Nanobody substitutions against a DUF465 domain-containing protein

The binder covered a helical surface on a DUF465 domain-containing protein from Dysgonomonadaceae, where aromatic and aliphatic side chains lay among charged ones. All structures and outcomes here were predicted by a model, and none was tested experimentally.

Target: MELKALVTDKFSSFYRYRDLHEKLFDCTSAEECADVAAALLDNYHENRMIYAELEYYKKHGSLLGKHPVFDHYRKMKALHNLTIKELVLKQGKLQHNIWRIESEIKRGDKPHLLEDRERRLQEKKAELAEVNRLLE

Starting nanobody: QVQLQESGGGLVQAGGSLRLSCAASGSIFIIYDTGWYRQAPGKQRELLASITDDGRTNYADSVKDRFTISRDNAKNTVYLQINSLKPEDTAVYYCNSVILNEDFRVREYWGQGTQVTVSS

Predicted structure:
């Protein structure tokens, strides 16, 4: 089931690339062209995550499924289904979580947790960047 | 390498029928969309019919009561049955497929075309 969904998303990414590539030739302002270029980069990153899952499947006969790359893919795709109101709420929650993790790192009171805290921070920043893009 | 090969064209009298074939070969993981196009001299290439990997079809209005697209996944072949042929159907017929290769890259392929000539 997830394999079929990933394959479908791979083809959707191809068609989205063609549409965006044509729009890049048609854009008329620096702002419009920058928006198209940003969408192309997002499409490229989504495509790379799908590719990694397919390569794992080829090598092992199963999907990553539980691997952080696959969890990240599902989280990012799910953000595209949120309403504007839901995105604004998510934005606020992510900003607060980032502030909290940064404060924990700055205090330095639990150095054995630093690597885990830095990993979580980067994950939340990536999610916030996508939410901000969707709200613009 | 993935290749598309059309066949089944030729000379036919008006009112006749042909079945065109588009056979895909090579390192194919999944064939997604396949479309049949035609191009007459001096005219733009036009889409006639398309079929998805799950069998959903679409037809141009000009041909939807005369043409039927189908696929045989076991043979990696897509067919176009063209009935009640008219002299204006004379053209080179091309197939186009969007294919996920075994290297997991999606590419678009065109065949070289097959000539259909309808005499009055």
């Amino acid at each position: 089931m997830e394999l079929k969904a990933l394959v479908t998303d791979k083809f959707s990414s191809f068609y989205r690339y063609r549409d965006l590539h044509e729009k890049l030739f048609d854009c008329t302002s620096a702002e419009e062209c920058a928006d198209v270029a940003a969408a192309l980069l997002d499409n490229y990153h989504e495509n790379r995550m799908i590719y990694a899952e397919l390569e794992y499947y080829k090598k092992h006969g199963s999907l990553l499924g539980k691997h952080p790359v696959f969890d990240h893919y599902r989280k990012m795709k799910a953000l595209h289904n949120l309403t504007i109101k839901e995105l604004v709420l998510k934005q606020g929650k992510l900003q607060h979580n980032i502030w909290r993790i940064e404060s924990e790192i700055k205090r330095g009171d639990k150095p054995h947790l630093l690597e885990d805290r830095e990993r979580r921070l980067q994950e939340k920043k990536a999610e916030l960047a996508e939410v901000n893009r969707l709200l613009e | 390498q993935v290749q598309l090969q059309e066949s089944g064209g030729g000379l036919v009298q008006a009112g006749g029928s042909l079945r065109l074939s588009c056979a895909a070969s090579g390192s194919i993981f999944i064939i997604y969309d396949t479309g049949w196009y035609r191009q007459a001299p001096g005219k733009q290439r036009e889409l006639l019919a398309s079929i998805t990997d799950d069998g959903r079809t679409n037809y141009a209005d000009s041909v939807k009561d005369r043409f039927t697209i189908s696929r045989d996944n076991a043979k990696n072949t897509v067919y176009l049955q063209i009935n009640s042929l008219k002299p204006e159907d004379t053209a080179v017929y091309y197939c186009n497929s969007v294919i996920l290769n075994e290297d997991f890259r999606v590419r678009e392929y065109w065949g070289q075309g097959t000539q259909v000539t309808v005499s009055s």

Numbering runs sequentially along each chain, without an antibody scheme. Each step altered the nanobody and was compared with the template, meaning the best design up to that point.

1. V106→L lengthened a CDR3 side chain that rested against target K10, F11 and F14. The variant was far less likely to bind, by the model, and was not kept. No reliable pose emerged. Leucine is as hydrophobic as valine but longer and differently branched, so shape was probably the difficulty.

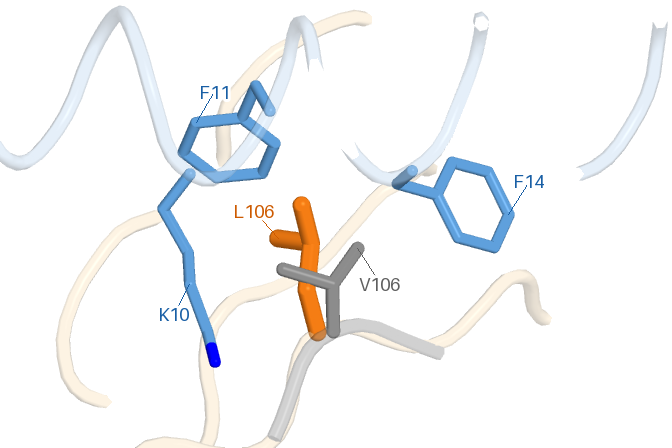
V106→L overlaid on the template's pose near target K10, F11 and F14, with the old side chain gray, the new one orange and target residues blue. Dashes in these pictures mark polar contacts in a single prediction; the description keeps to bonds found in a majority of the models.

2. I30→S replaced a CDR1 isoleucine lying on target V7 and F11. This was predicted to boost binding, and the variant became the template. Serine touched only F11, and binder D33 lost its hydrogen bond to target Y15. These losses did not explain the gain, though isoleucine may have fitted awkwardly.

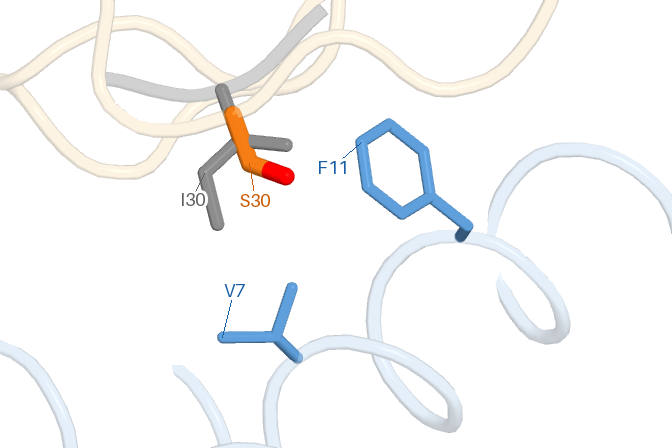
I30→S beside target V7 and F11.

3. I31→V shortened a residue that only grazed target F11. Predicted binding was essentially unchanged, so the template stayed. Valine was equally peripheral, and binder D33 regained its hydrogen bond to target Y15, suggesting that this bond counted for little.

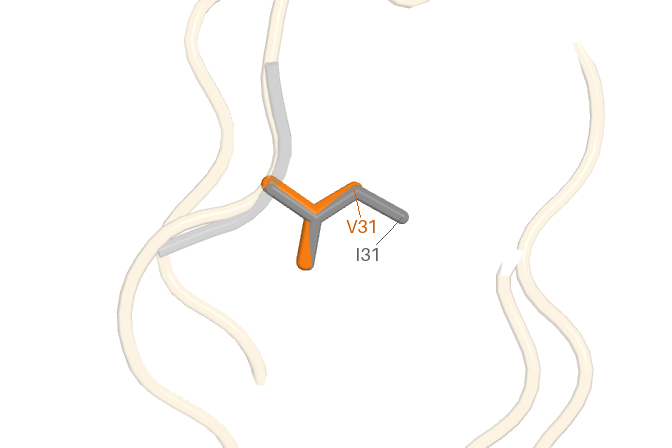
I31→V, with no target residue near enough to draw.

4. Y32→W/D33→E/F104→Y changed three sites. Y32 had lain against target F11 and Y15, and D33 had brushed Y15. F104 had nestled among target Y51, L54, E55 and K58, with a backbone hydrogen bond to K10. The variant came out level in the prediction and was set aside. W32 additionally reached target T8, E33 hydrogen-bonded to Y15, and Y104 kept the phenylalanine's contacts. These conservative changes seemed tolerated together, but the extra contacts brought no net gain.

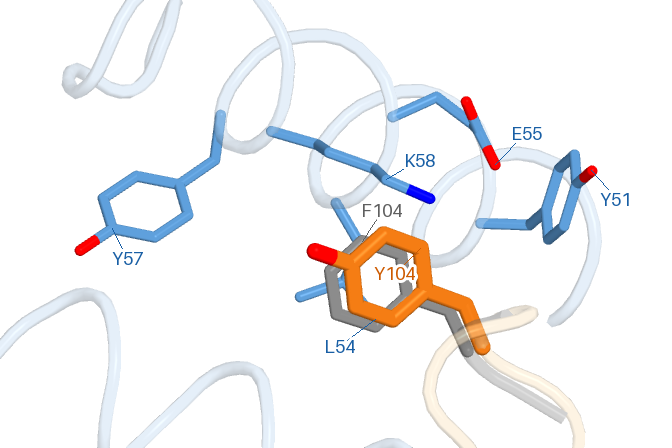
F104→Y among target Y51, L54, E55 and K58.

5. V98→H/L100→K/D103→G altered CDR3, where V98 had contacted target F11, F14 and Y15, L100 had covered V7, K10 and F11, and D103 had skimmed Y51. The combination was expected to reduce affinity sharply and was dropped. The model could not place it with confidence. Polar groups on a hydrophobic patch, including a positive charge near target K10, were plausible causes, as was a looser loop from glycine.

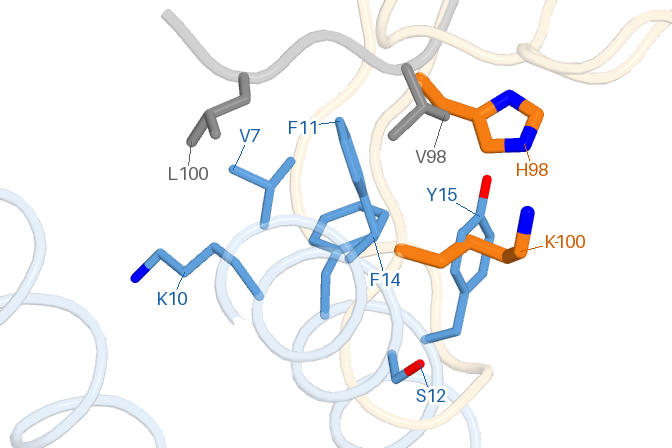
V98→H and L100→K overlaid on the template's pose near target V7, K10, F11, F14 and Y15.

6. L100→S/F104→Y/E108→Q involved the leucine over target V7, K10 and F11, the ring beside Y51 and L54, and a glutamate salt-bridged to target R18. It came out far behind in the prediction and was discarded, with no dependable pose. Since Y104 had been tolerated in step 4, suspicion fell on the lost leucine bulk, the lost charge, or both.

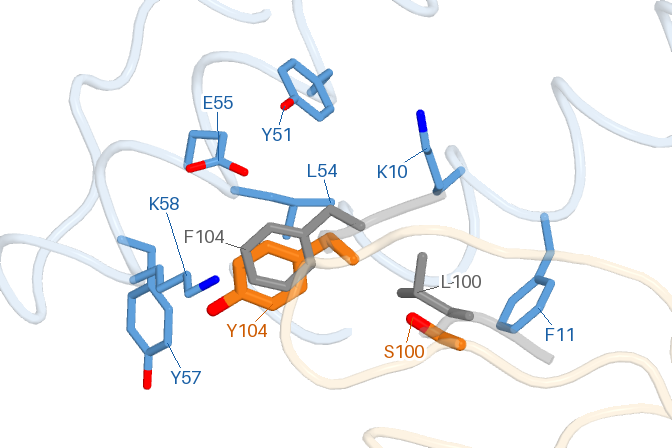
L100→S and F104→Y overlaid on the template's pose near target K10, F11, Y51 and L54.

7. S30→L/Y32→W/V106→D replaced three residues touching target F11, with Y32 also meeting Y15, and V106 meeting K10 and F14. The result was expected to be a much weaker binder, and the template stood. Its pose was unresolved. Burying aspartate against two phenylalanines would be costly, although L30 could also have contributed.

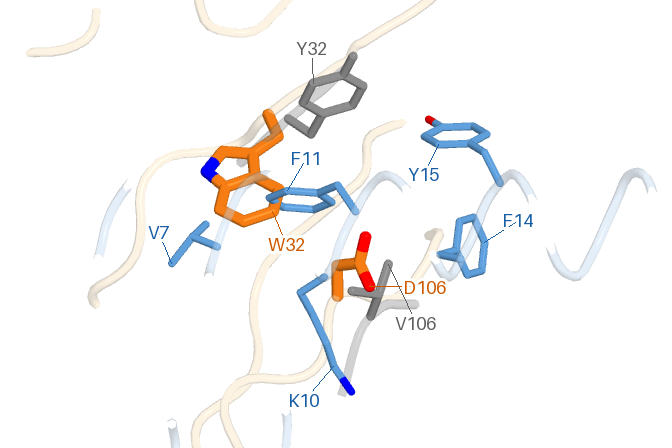
Y32→W and V106→D overlaid on the template's pose near target K10, F11, F14 and Y15.

8. E102→K reversed the charge of a CDR3 residue that scarcely reached target K58. The prediction hardly moved, and the substitution was not adopted. Lysine remained just as marginal, probably too far from K58 for repulsion to matter.

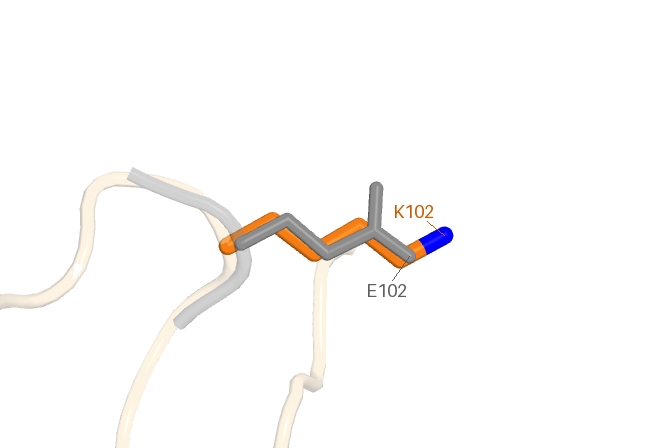
E102→K, with no target residue within drawing range.

9. S30→F/Y32→S/F104→L exchanged the serine on target F11, the tyrosine on F11 and Y15, and the phenylalanine among Y51, L54, E55 and K58. This set was expected to enhance affinity and became the template. F30 covered target V7 and F11, while S32 touched F11 and hydrogen-bonded to Y15. L104 preserved the earlier contacts, and binder E102 gained a salt bridge and a backbone hydrogen bond to target K58. Both loops may have seated better, but no single substitution could be credited.

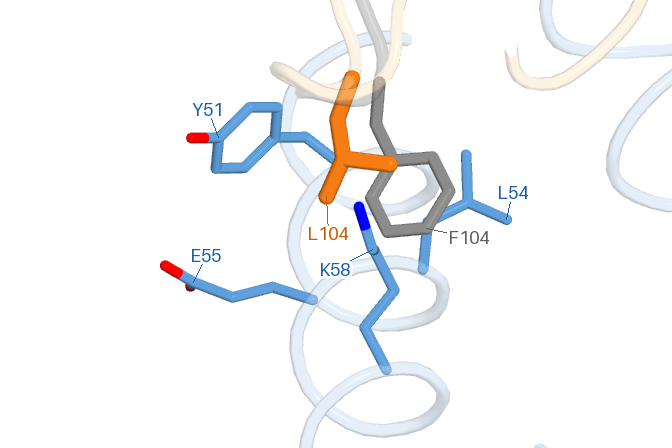
F104→L among target Y51, L54, E55 and K58.

10. L104→Q put an amide where leucine had met target Y51, L54, E55 and K58. The model judged it less likely to bind, so leucine stayed. Glutamine kept the backbone bond to target K10 but lost touch with K58, and both bonds from binder E102 to K58 disappeared. A hydrophobic side chain here probably helped hold the loop against the target.

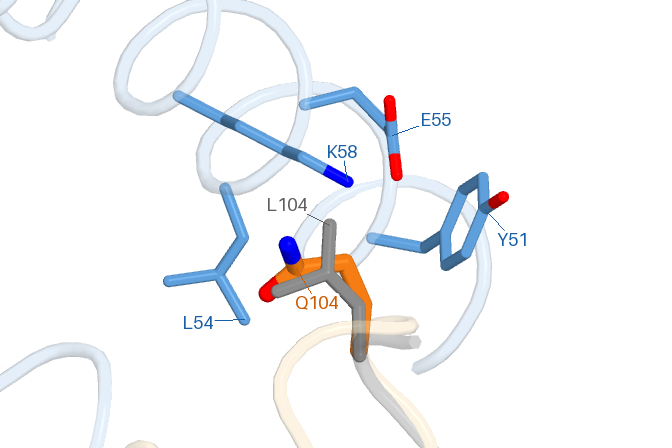
L104→Q beside target Y51, L54, E55 and K58.

11. F30→D/I31→V/L104→V changed the ring on target V7 and F11, its neighbour at the edge of F11, and the leucine spanning Y51, L54, E55 and K58. This was predicted to diminish binding greatly and was not carried forward. D30 still met V7 and F11, placing charge against nonpolar surface. V104 reached only Y51 and L54 and lost the backbone bond to target K10, while binder E102 lost its salt bridge. Because V31 had been neutral in step 3, the other two were likelier causes.

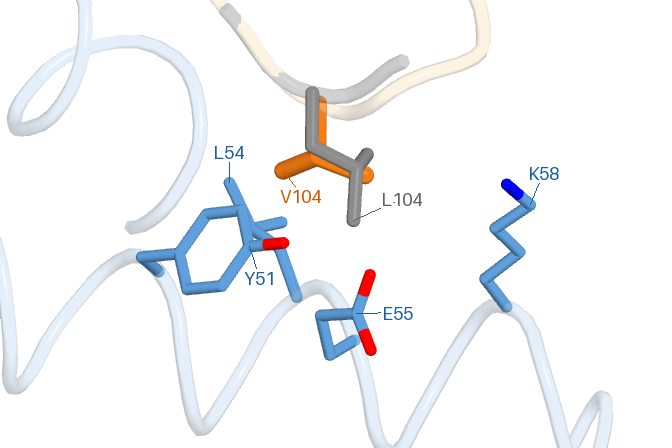
L104→V near target Y51, L54, E55 and K58.

12. F29→Y/L104→I/V106→L altered a residue just brushing target L54, the leucine beside Y51 and L54, and the valine on K10, F11 and F14. The variant fell far behind in the prediction and was dropped. No convincing pose was found. L106 alone had produced the same result in step 1, so little could be learned about its companions.

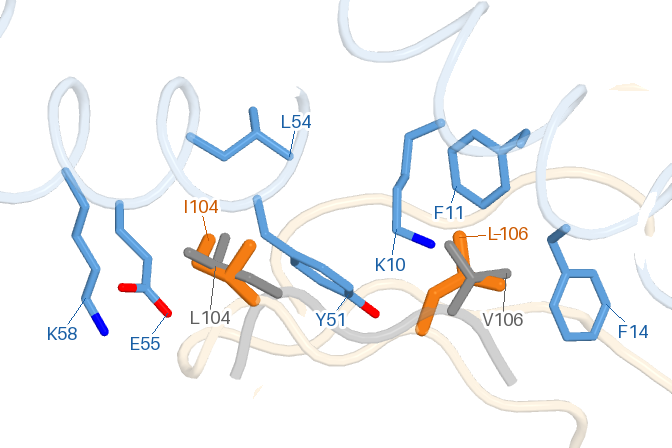
L104→I and V106→L near target K10, F11, F14, Y51 and L54.

13. F30→Y/E102→F/V106→I affected contacts with target V7 and F11, with K58, and with K10, F11 and F14, respectively. A weaker binder was expected, and the template was retained. Y30 added target K4, and binder F29 settled against target L54. F102 lay on K58, keeping the backbone bond but not the salt bridge. I106 held valine's contacts, yet binder V98 left target F14 and Y15, and binder S32 lost its bond to Y15. The bulkier residues may have eased the nanobody off that aromatic patch.

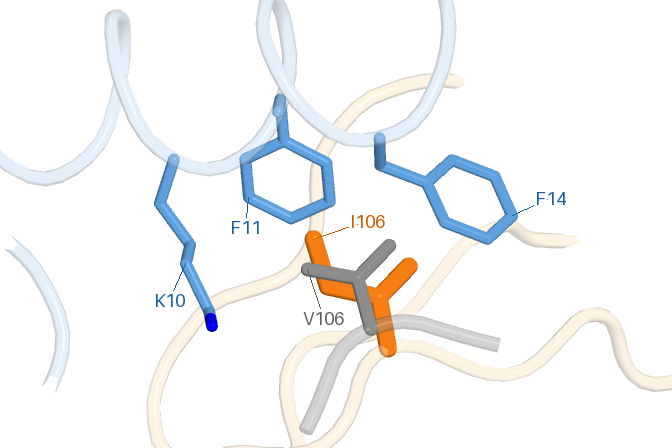
V106→I against target K10, F11 and F14.

14. F29→M/S32→P/D33→Y replaced the serine that touched target F11 and bonded to Y15, plus residues at the fringes of L54 and Y15. By the model, binding was much less likely, and the variant was set aside without a trustworthy pose. Proline lacks serine's hydroxyl and restricts the backbone, which might have distorted CDR1, though its effect was not isolated.

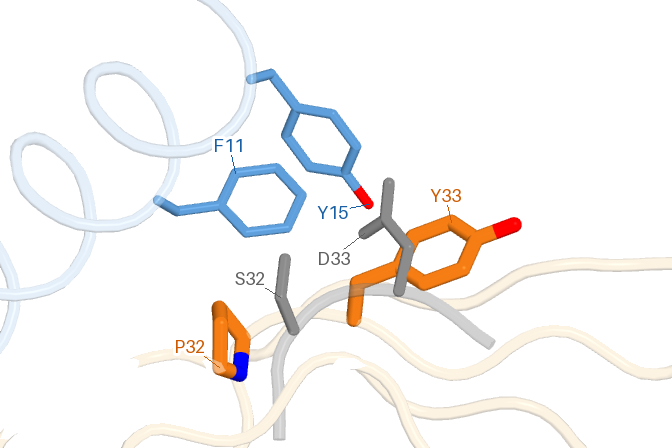
S32→P and D33→Y near target F11 and Y15.

15. L100→A trimmed the side chain covering target V7, K10 and F11. Predicted affinity dropped steeply, so leucine was kept. Alanine reached only V7, and the nanobody shifted. Binder F30 and S32 left target F11, and the S32 bond to Y15 broke, while binder F30, D33 and D53 met target K4, D33 through a salt bridge. Leucine's bulk apparently anchored the pose, consistent with steps 5 and 6.

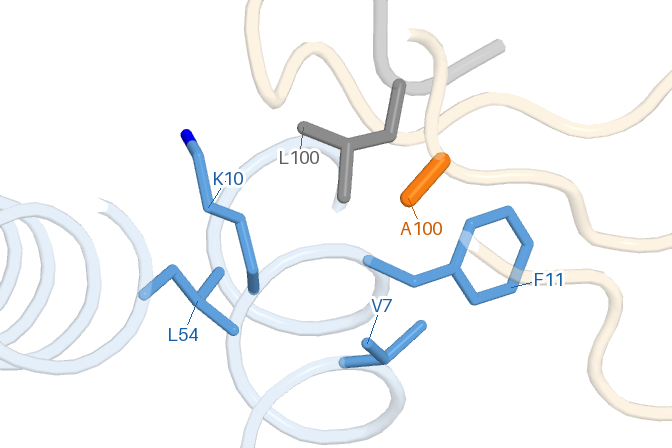
L100→A near target V7, K10, F11 and L54.

16. F30→L removed the aromatic ring lying across target V7 and F11. The variant was expected to be a far weaker binder and was not kept. Leucine touched F11 but missed V7. The flat ring probably suited this surface better, although size alone was no explanation, since serine had beaten isoleucine in step 2.

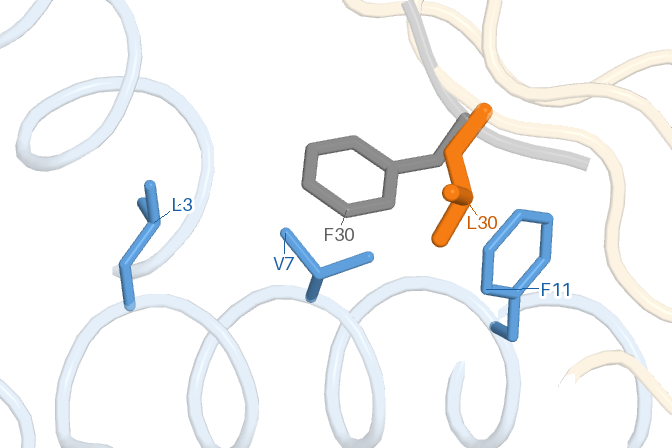
F30→L near target L3, V7 and F11.

The best design came from step 9 and differed from the start by I30→F/Y32→S/F104→L. It came out far ahead of the start in the prediction, with moderate confidence in its interface.

Final nanobody: QVQLQESGGGLVQAGGSLRLSCAASGSIFFISDTGWYRQAPGKQRELLASITDDGRTNYADSVKDRFTISRDNAKNTVYLQINSLKPEDTAVYYCNSVILNEDLRVREYWGQGTQVTVSS

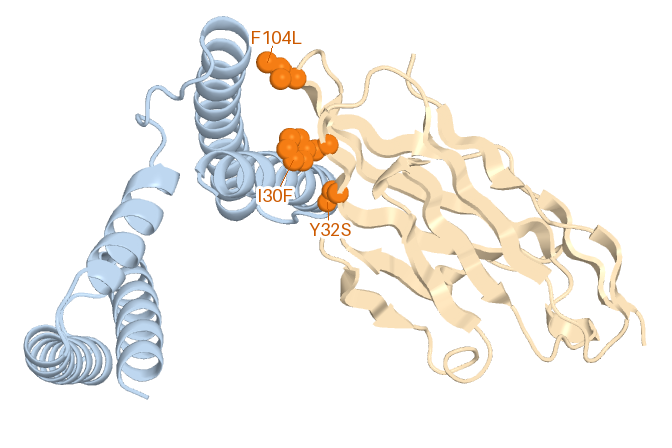
The final complex, with the target pale blue, the binder pale orange and side chains differing from the start as orange spheres.

The predictions favored well-fitted hydrophobic cover around target F11. Binder L100 and V106 had the clearest support, along with F30 in the final design, and V98 completed the contact with target F14 and Y15. Beside target Y51 and L54, binder position 104 suited leucine or an aromatic ring. The favored design also paired binder S32 with target Y15, E102 with K58 and E108 with R18, though none of these bonds was shown to be essential. The predictions argued against shrinking binder position 100, placing leucine at 30 or 106, or making 104 polar with glutamine. Less certainly, they also disfavored charged side chains on the hydrophobic patch and proline at binder position 32.